The site on this putative auto-transporter adhesin head GIN domain-containing protein from Bacteroidota poses a mixed chemical problem. It is made largely of loops, where valines and isoleucines lie among serines, glycines and charged side chains, so a binder has to cover small hydrophobic patches while accommodating the polar groups around them.

Target sequence: MQKIKSSLVILALLFVSQITKAQNETKTYDFKNFDKVQIENINGEVEIELGKSYSITVSVKDNAQEQVKITKSEDKLLVKLNSKFETDWKNRKVVKVKIVMPEISKLFNFSNADVSVKSFVGRYFGIENKGNGNISLVGSVVDHIEIKNNGNGNLEAKNIISKKVDISKSGNGDVNIRTDTNFNVEMNGNGDIVNFGKGKAIINKQSGTGKVVYRN

Starting design, a 71-residue helical minibinder: SEYEEALEAFREFSGDFGERLVKNGYITEEDKEEFAEDAEDLFQEIAPNKPPEERRMELFMEFVRKFLAAR

The predicted pose of the binder on its target:
Amino acid sequence: MQKIKSSLVILALLFVSQITKAQNETKTYDFKNFDKVQIENINGEVEIELGKSYSITVSVKDNAQEQVKITKSEDKLLVKLNSKFETDWKNRKVVKVKIVMPEISKLFNFSNADVSVKSFVGRYFGIENKGNGNISLVGSVVDHIEIKNNGNGNLEAKNIISKKVDISKSGNGDVNIRTDTNFNVEMNGNGDIVNFGKGKAIINKQSGTGKVVYRN
Amino acid sequence: SEYEEALEAFREFSGDFGERLVKNGYITEEDKEEFAEDAEDLFQEIAPNKPPEERRMELFMEFVRKFLAAR
């Protein structure tokens, strides 16, 4: 191995001596050509920003990078707890993931991580939230958003205009949207659906104590 | 300068966003130049206040929604 990095390491060590707080190193992954993201059994947060390139960076508390496994199958990126740690609940570390990708069509959060999607514009977006993590979506417009919020985390999507909305929710999480069209709802459980636009809910199924609320 | 670096980073971000608007059919190729000009006006309006990143994103997306509504 060449000594290409020796001067950079010396400079980095001098700068790092001023940092008394533990700084977690990042690990990059070079996966490309995916438009779906699935997150499983991760504690912490995942930030997804739409941009012109692909980038995946991960930091794990105490540099415990072995707790995270990232793979790609066809067009889906899978971010999950390494199965070697599935029964080691007390030692699971906080994970921070940053993903840049040109287009996202589906997000599956099967974890307690909070997920943010930023800079969104697209024709379709399908979201399934099936854990206790919150999902936030900030963007301009989507023609069709399909939301399945089946856990106790909230889904915040009032900061994007959605032209067609289909919502299926169960559990206690709230779903906030902004649509000026009538939108389809199936709901059970105790969480509310809030529309910040002018559209009215078409309630196809309803049980539990949750309500549709209008803030326009 | 710090301002010039921020402006150049913003131009790259907003230019890329305009391209994505064209790709998704929300604006035409002809509209991209106006989008970039109007986005730079937004930057000049908000940059002196140095709002946090989350607020900058909210303001930018609000600008985009208004730009689209005017089309």

All structures and effects on binding described here are a prediction model's estimates, not measurements. The starting design is the current lead at the outset, and each variant is made from the current lead and compared with it.

For the binder carrying V64Y, the predicted association with the target is strongly disfavored. In the current lead, this helix 3 valine rests against the target's S140. With tyrosine, the model cannot place the binder reliably, which suggests too little room for a large ring.

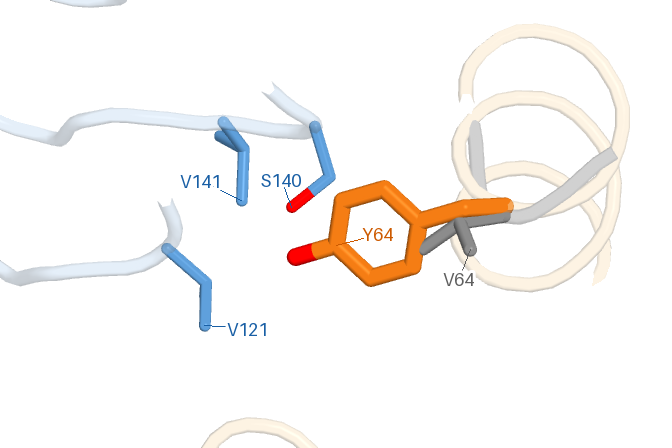
V64Y overlaid on the earlier pose near target V121, S140 and V141, with the old side chain gray, the new one orange and target residues blue. Here and below, any dashes link polar atoms that lie close in one sampled model; only those that persist from model to model count as bonds in the text.

D16N+K23L+M61L+L68R is predicted to disfavor binding heavily. On helix 1 of the current lead, D16 touches the target's K52 and K23 forms a salt bridge with its E103. On helix 3, M61 covers the target's G139 and S140, while L68 grazes its V141. The variant has no dependable docking arrangement. Losing the salt bridge or putting a charge beside valine could each hurt, but the mutations cannot be judged separately.

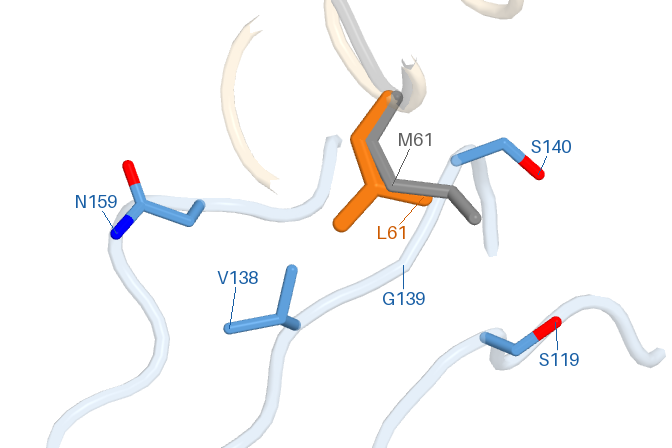
M61L overlaid on the earlier pose beside target V138, G139 and S140.

Put simply, R20Q makes the modelled binder stick much less tightly. This helix 1 arginine lies against the target's L50 and V121, hydrogen bonding to the backbone of L50 and S119 and to the serine itself. Glutamine is shorter and neutral, and probably cannot reproduce that network; no convincing complex emerges.

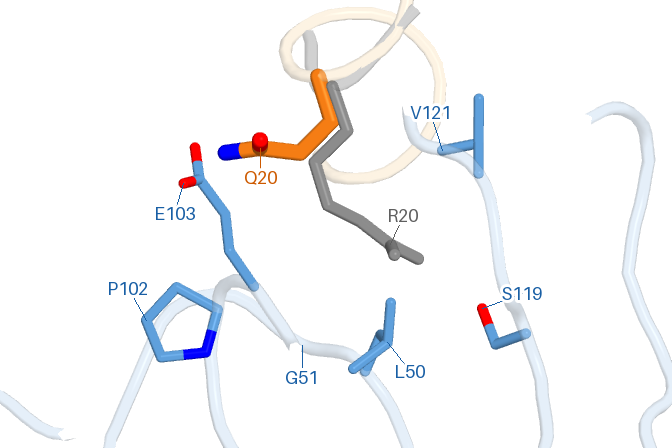
R20Q overlaid on the earlier pose among target L50, S119 and V121.

Swapping in P52D leaves a far stronger predicted binder, which becomes the current lead. Neither proline nor aspartate at this binder loop position keeps a steady contact with the target, so direct contacts do not explain the gain. The loop may simply be freer to position helix 3.

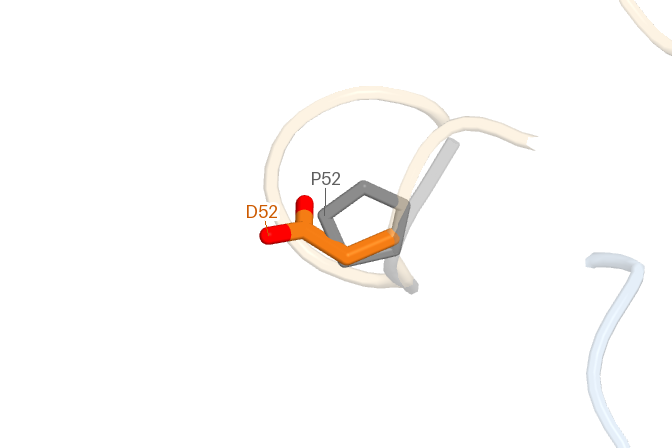
P52D, with the old binder overlaid on the new pose and no target residue close enough to draw.

With E30K, the computed association is on par with that of the current lead, which stays in place. This helix 2 position has no lasting target contact with either side chain, which plausibly explains why reversing its charge matters so little.

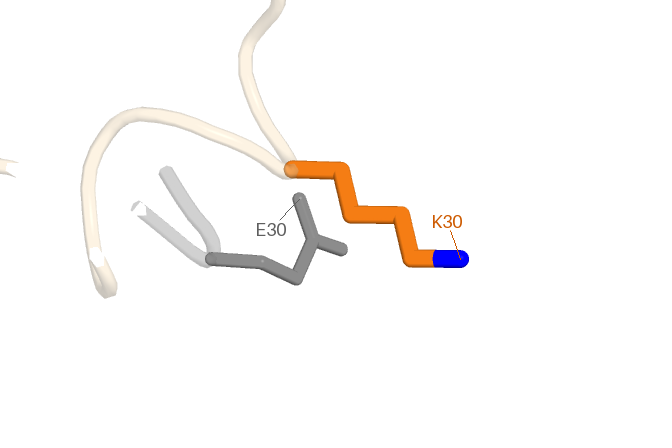
E30K, with no target residue close enough to draw.

F13Y+F17Q+N24Y+E54D favors binding in the model. On the binder's helix 1, F13 only brushed the target's S119, whereas Y13 presses against it and forms a hydrogen bond. Q17 trades phenylalanine's packing on the target's S119, V121 and V141 for a hydrogen bond to the S119 backbone. Y24 stays against the target's V121 and G122, gives up asparagine's backbone bonds to V121 and R123, and instead packs on R123 and hydrogen bonds to E103. On helix 3, D54 forms a salt bridge with the target's K118, where glutamate had no steady partner.

The pose shifts too: the binder's E19 loses a salt bridge to the target's K52, while its Y26 gains a hydrogen bond to the target's D143. Better pairing of polar groups is a reasonable explanation, though no single mutation can take the credit. All four pass into the current lead.

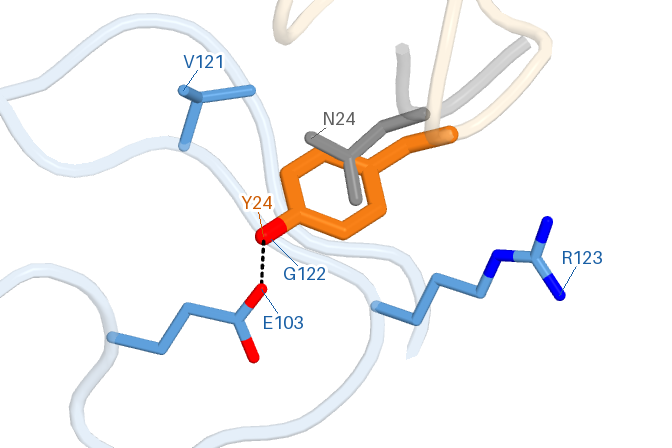
N24Y beside target E103, V121, G122 and R123.

L68F makes the binder hold on much less tightly in the prediction. Leucine on helix 3 sits against the target's V141; phenylalanine retains that contact and reaches I161 as well. However, the pose moves and the binder's K23 loses its backbone hydrogen bond to the target's R123. The ring may gain its contact at the expense of the overall fit.

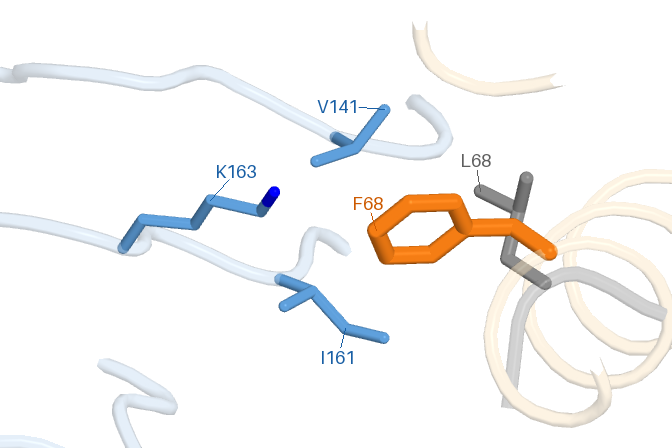
L68F near target V141, I161 and K163, with the old binder overlaid on the new pose.

Introducing D16E+R20G+L21Y+K23R is expected to leave a far weaker binder, and the model finds no reliable placement. All four lie on helix 1. D16 and K23, which meet the target's K52 and E103, keep their charges, while L21, lightly touching the target's V121, S140 and V141, grows bulkier. Glycine removes the R20 side chain, which in the current lead bonds to the target's G51 and P102 backbone. Given the R20Q result, that loss is a likely contributor.

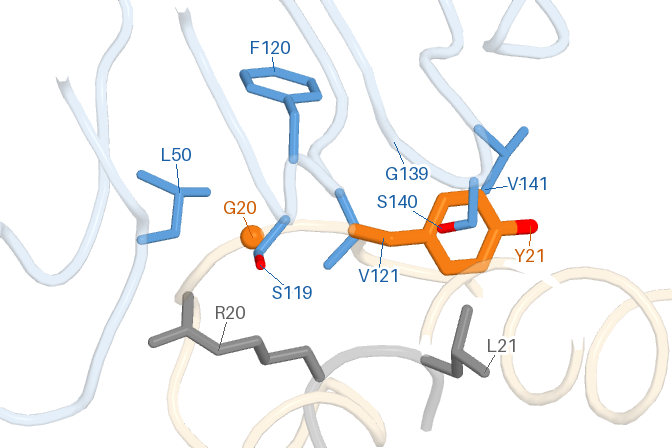
R20G and L21Y overlaid on the earlier pose near target L50, S119, V121, S140 and V141.

For the M61Y variant, the modelled association is disfavored relative to the current lead. Methionine on helix 3 spreads across the target's S119, V138, G139 and S140; tyrosine keeps all but S119. The binder shifts, its D54 loses the salt bridge to the target's K118, and its R65 approaches the like-charged target R178. A flexible chain seems to follow this surface better than a rigid ring.

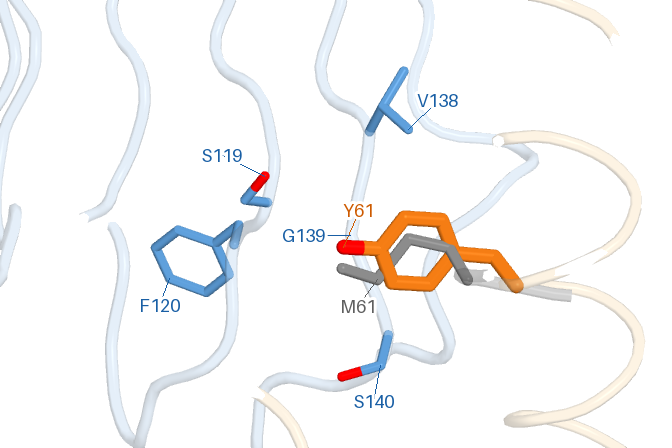
M61Y against target S119, V138, G139 and S140.

D54Y strongly disfavors predicted binding. The helix 3 aspartate pairs with the target's K118, whereas tyrosine only skims the target's K158 and N159 in a shifted pose. New contacts from the binder's Q17 and M61 apparently cannot compensate. Since glutamate also made no steady bridge here, both charge and length may matter.

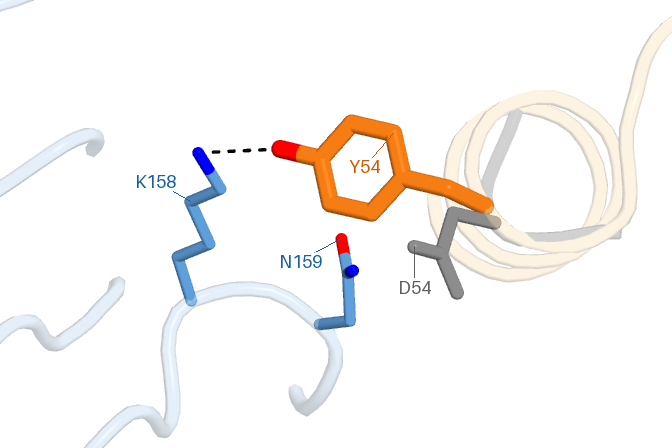
D54Y near target K158 and N159, with the old binder overlaid on the new pose.

D16V loosens the binder's computed grip considerably. Both side chains touch the target's K52 from helix 1, and contacts elsewhere change only modestly, so the size of the drop is not well explained. Valine does remove a negative charge beside lysine, and its branched shape is poorly suited to a helix.

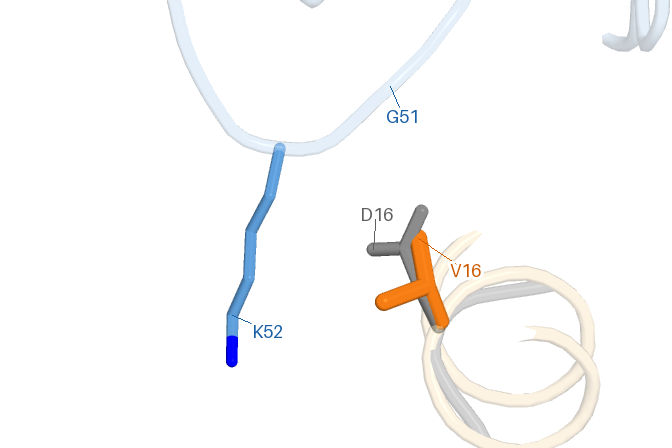
D16V beside target G51 and K52.

Swapping in Y26D yields a much weaker predicted binder, without a trustworthy docked structure. This loop tyrosine lies against the target's V121, V141, D143 and K163, hydrogen bonding to D143 and to the backbone of G122 and D143. Aspartate lacks the ring's surface and reach, and would bring a negative charge toward the target's D143.

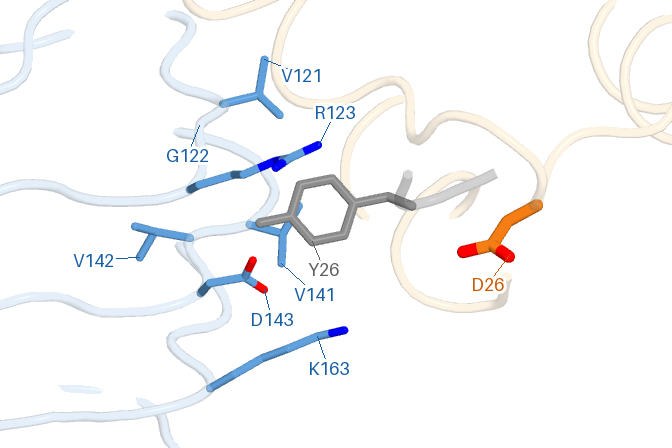
Y26D overlaid on the earlier pose among target V121, G122, V141, D143 and K163.

With R20I, association is strongly disfavored in the model. Isoleucine preserves the packing on the target's V121 but cannot make arginine's hydrogen bonds to the G51 and P102 backbone. A new salt bridge from the binder's D16 to the target's K52 does not make up the difference. Taken with glutamine and glycine, this suggests that the position needs arginine's length and charged, hydrogen-donating tip together.

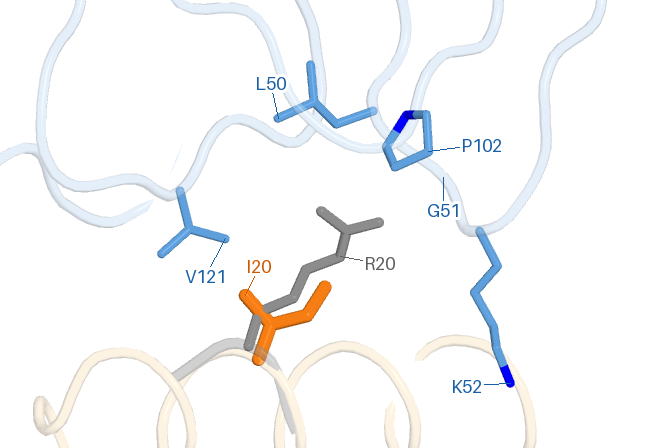
R20I near target G51, P102 and V121.

G18A has a favorable influence on predicted binding and is carried into the current lead. Neither residue steadily touches the target, but alanine generally stabilizes helices and may firm up helix 1. As the pose adjusts, the binder's E12 gains a salt bridge with the target's K52, and its Y24 takes over from its K23 in bonding through the backbone to the target's R123.

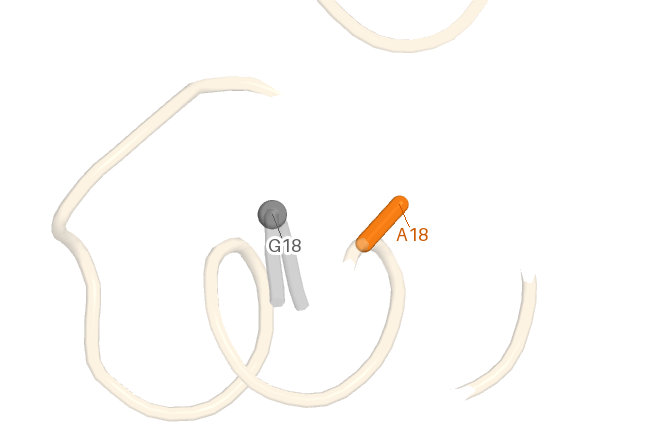
G18A, with no target residue close enough to draw.

E5I+E8T+E12N+R65L is expected to make the binder stick far less tightly. On helix 1, positions 5 and 8 have no steady target contact before or after, while N12 loses the salt bridge to the target's K52. On helix 3, R65 bonded to the target's G139 and N159 backbone and lay along S140 and N159 to I161; leucine retains only I161. The binder adopts a different pose. The lost polar links are plausible causes, although their shares are unresolved.

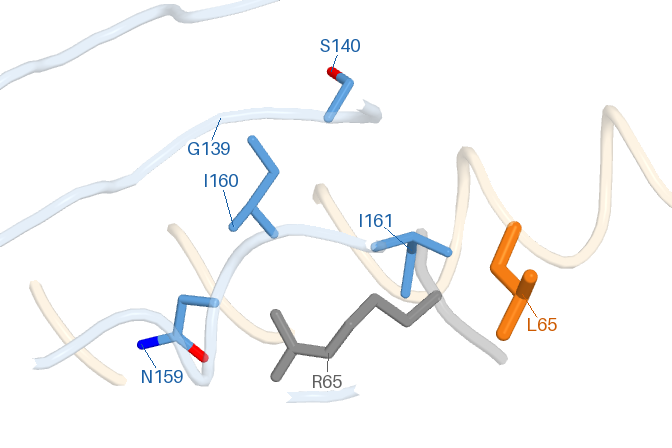
R65L near target G139, S140, N159, I160 and I161.

The best design overall carries F13Y+F17Q+G18A+N24Y+P52D+E54D. It has a confidently modelled interface and is predicted to bind far better than the starting design.

Final sequence: SEYEEALEAFREYSGDQAERLVKYGYITEEDKEEFAEDAEDLFQEIAPNKPDEDRRMELFMEFVRKFLAAR

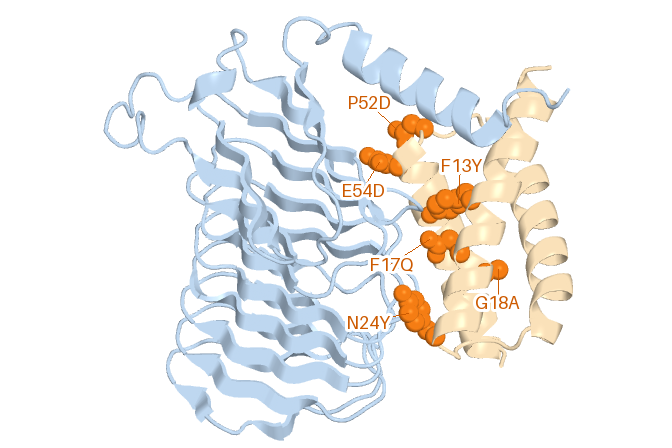
The final complex, with the target pale blue, the binder pale orange and side chains that differ from the start as orange spheres.

The predictions favor a binder that combines snug packing with hydrogen bonds to the target's loop backbone. The clearest anchors are binder R20, reaching past the target's V121 to G51 and P102, and binder Y26, spanning the target's valines and D143. Binder R65 appears to play a similar role at the target's G139 and N159, though it was never mutated alone. Binder Y13, Q17 and Y24, favored as part of a group, supply polar partners for the target's S119 and E103.

Around these, the model prefers acidic side chains at binder positions 16 and 54, facing the target's K52 and K118; the salt bridges from binder E12 and K23 are less directly tested. Binder M61, V64 and L68 should stay nonaromatic, since a ring at each lowers predicted binding. Away from the interface, aspartate at binder position 52 and alanine at 18 are favored. The changes to avoid are shortening the anchors, stripping charges that face the target's lysines, and crowding the helix 3 face.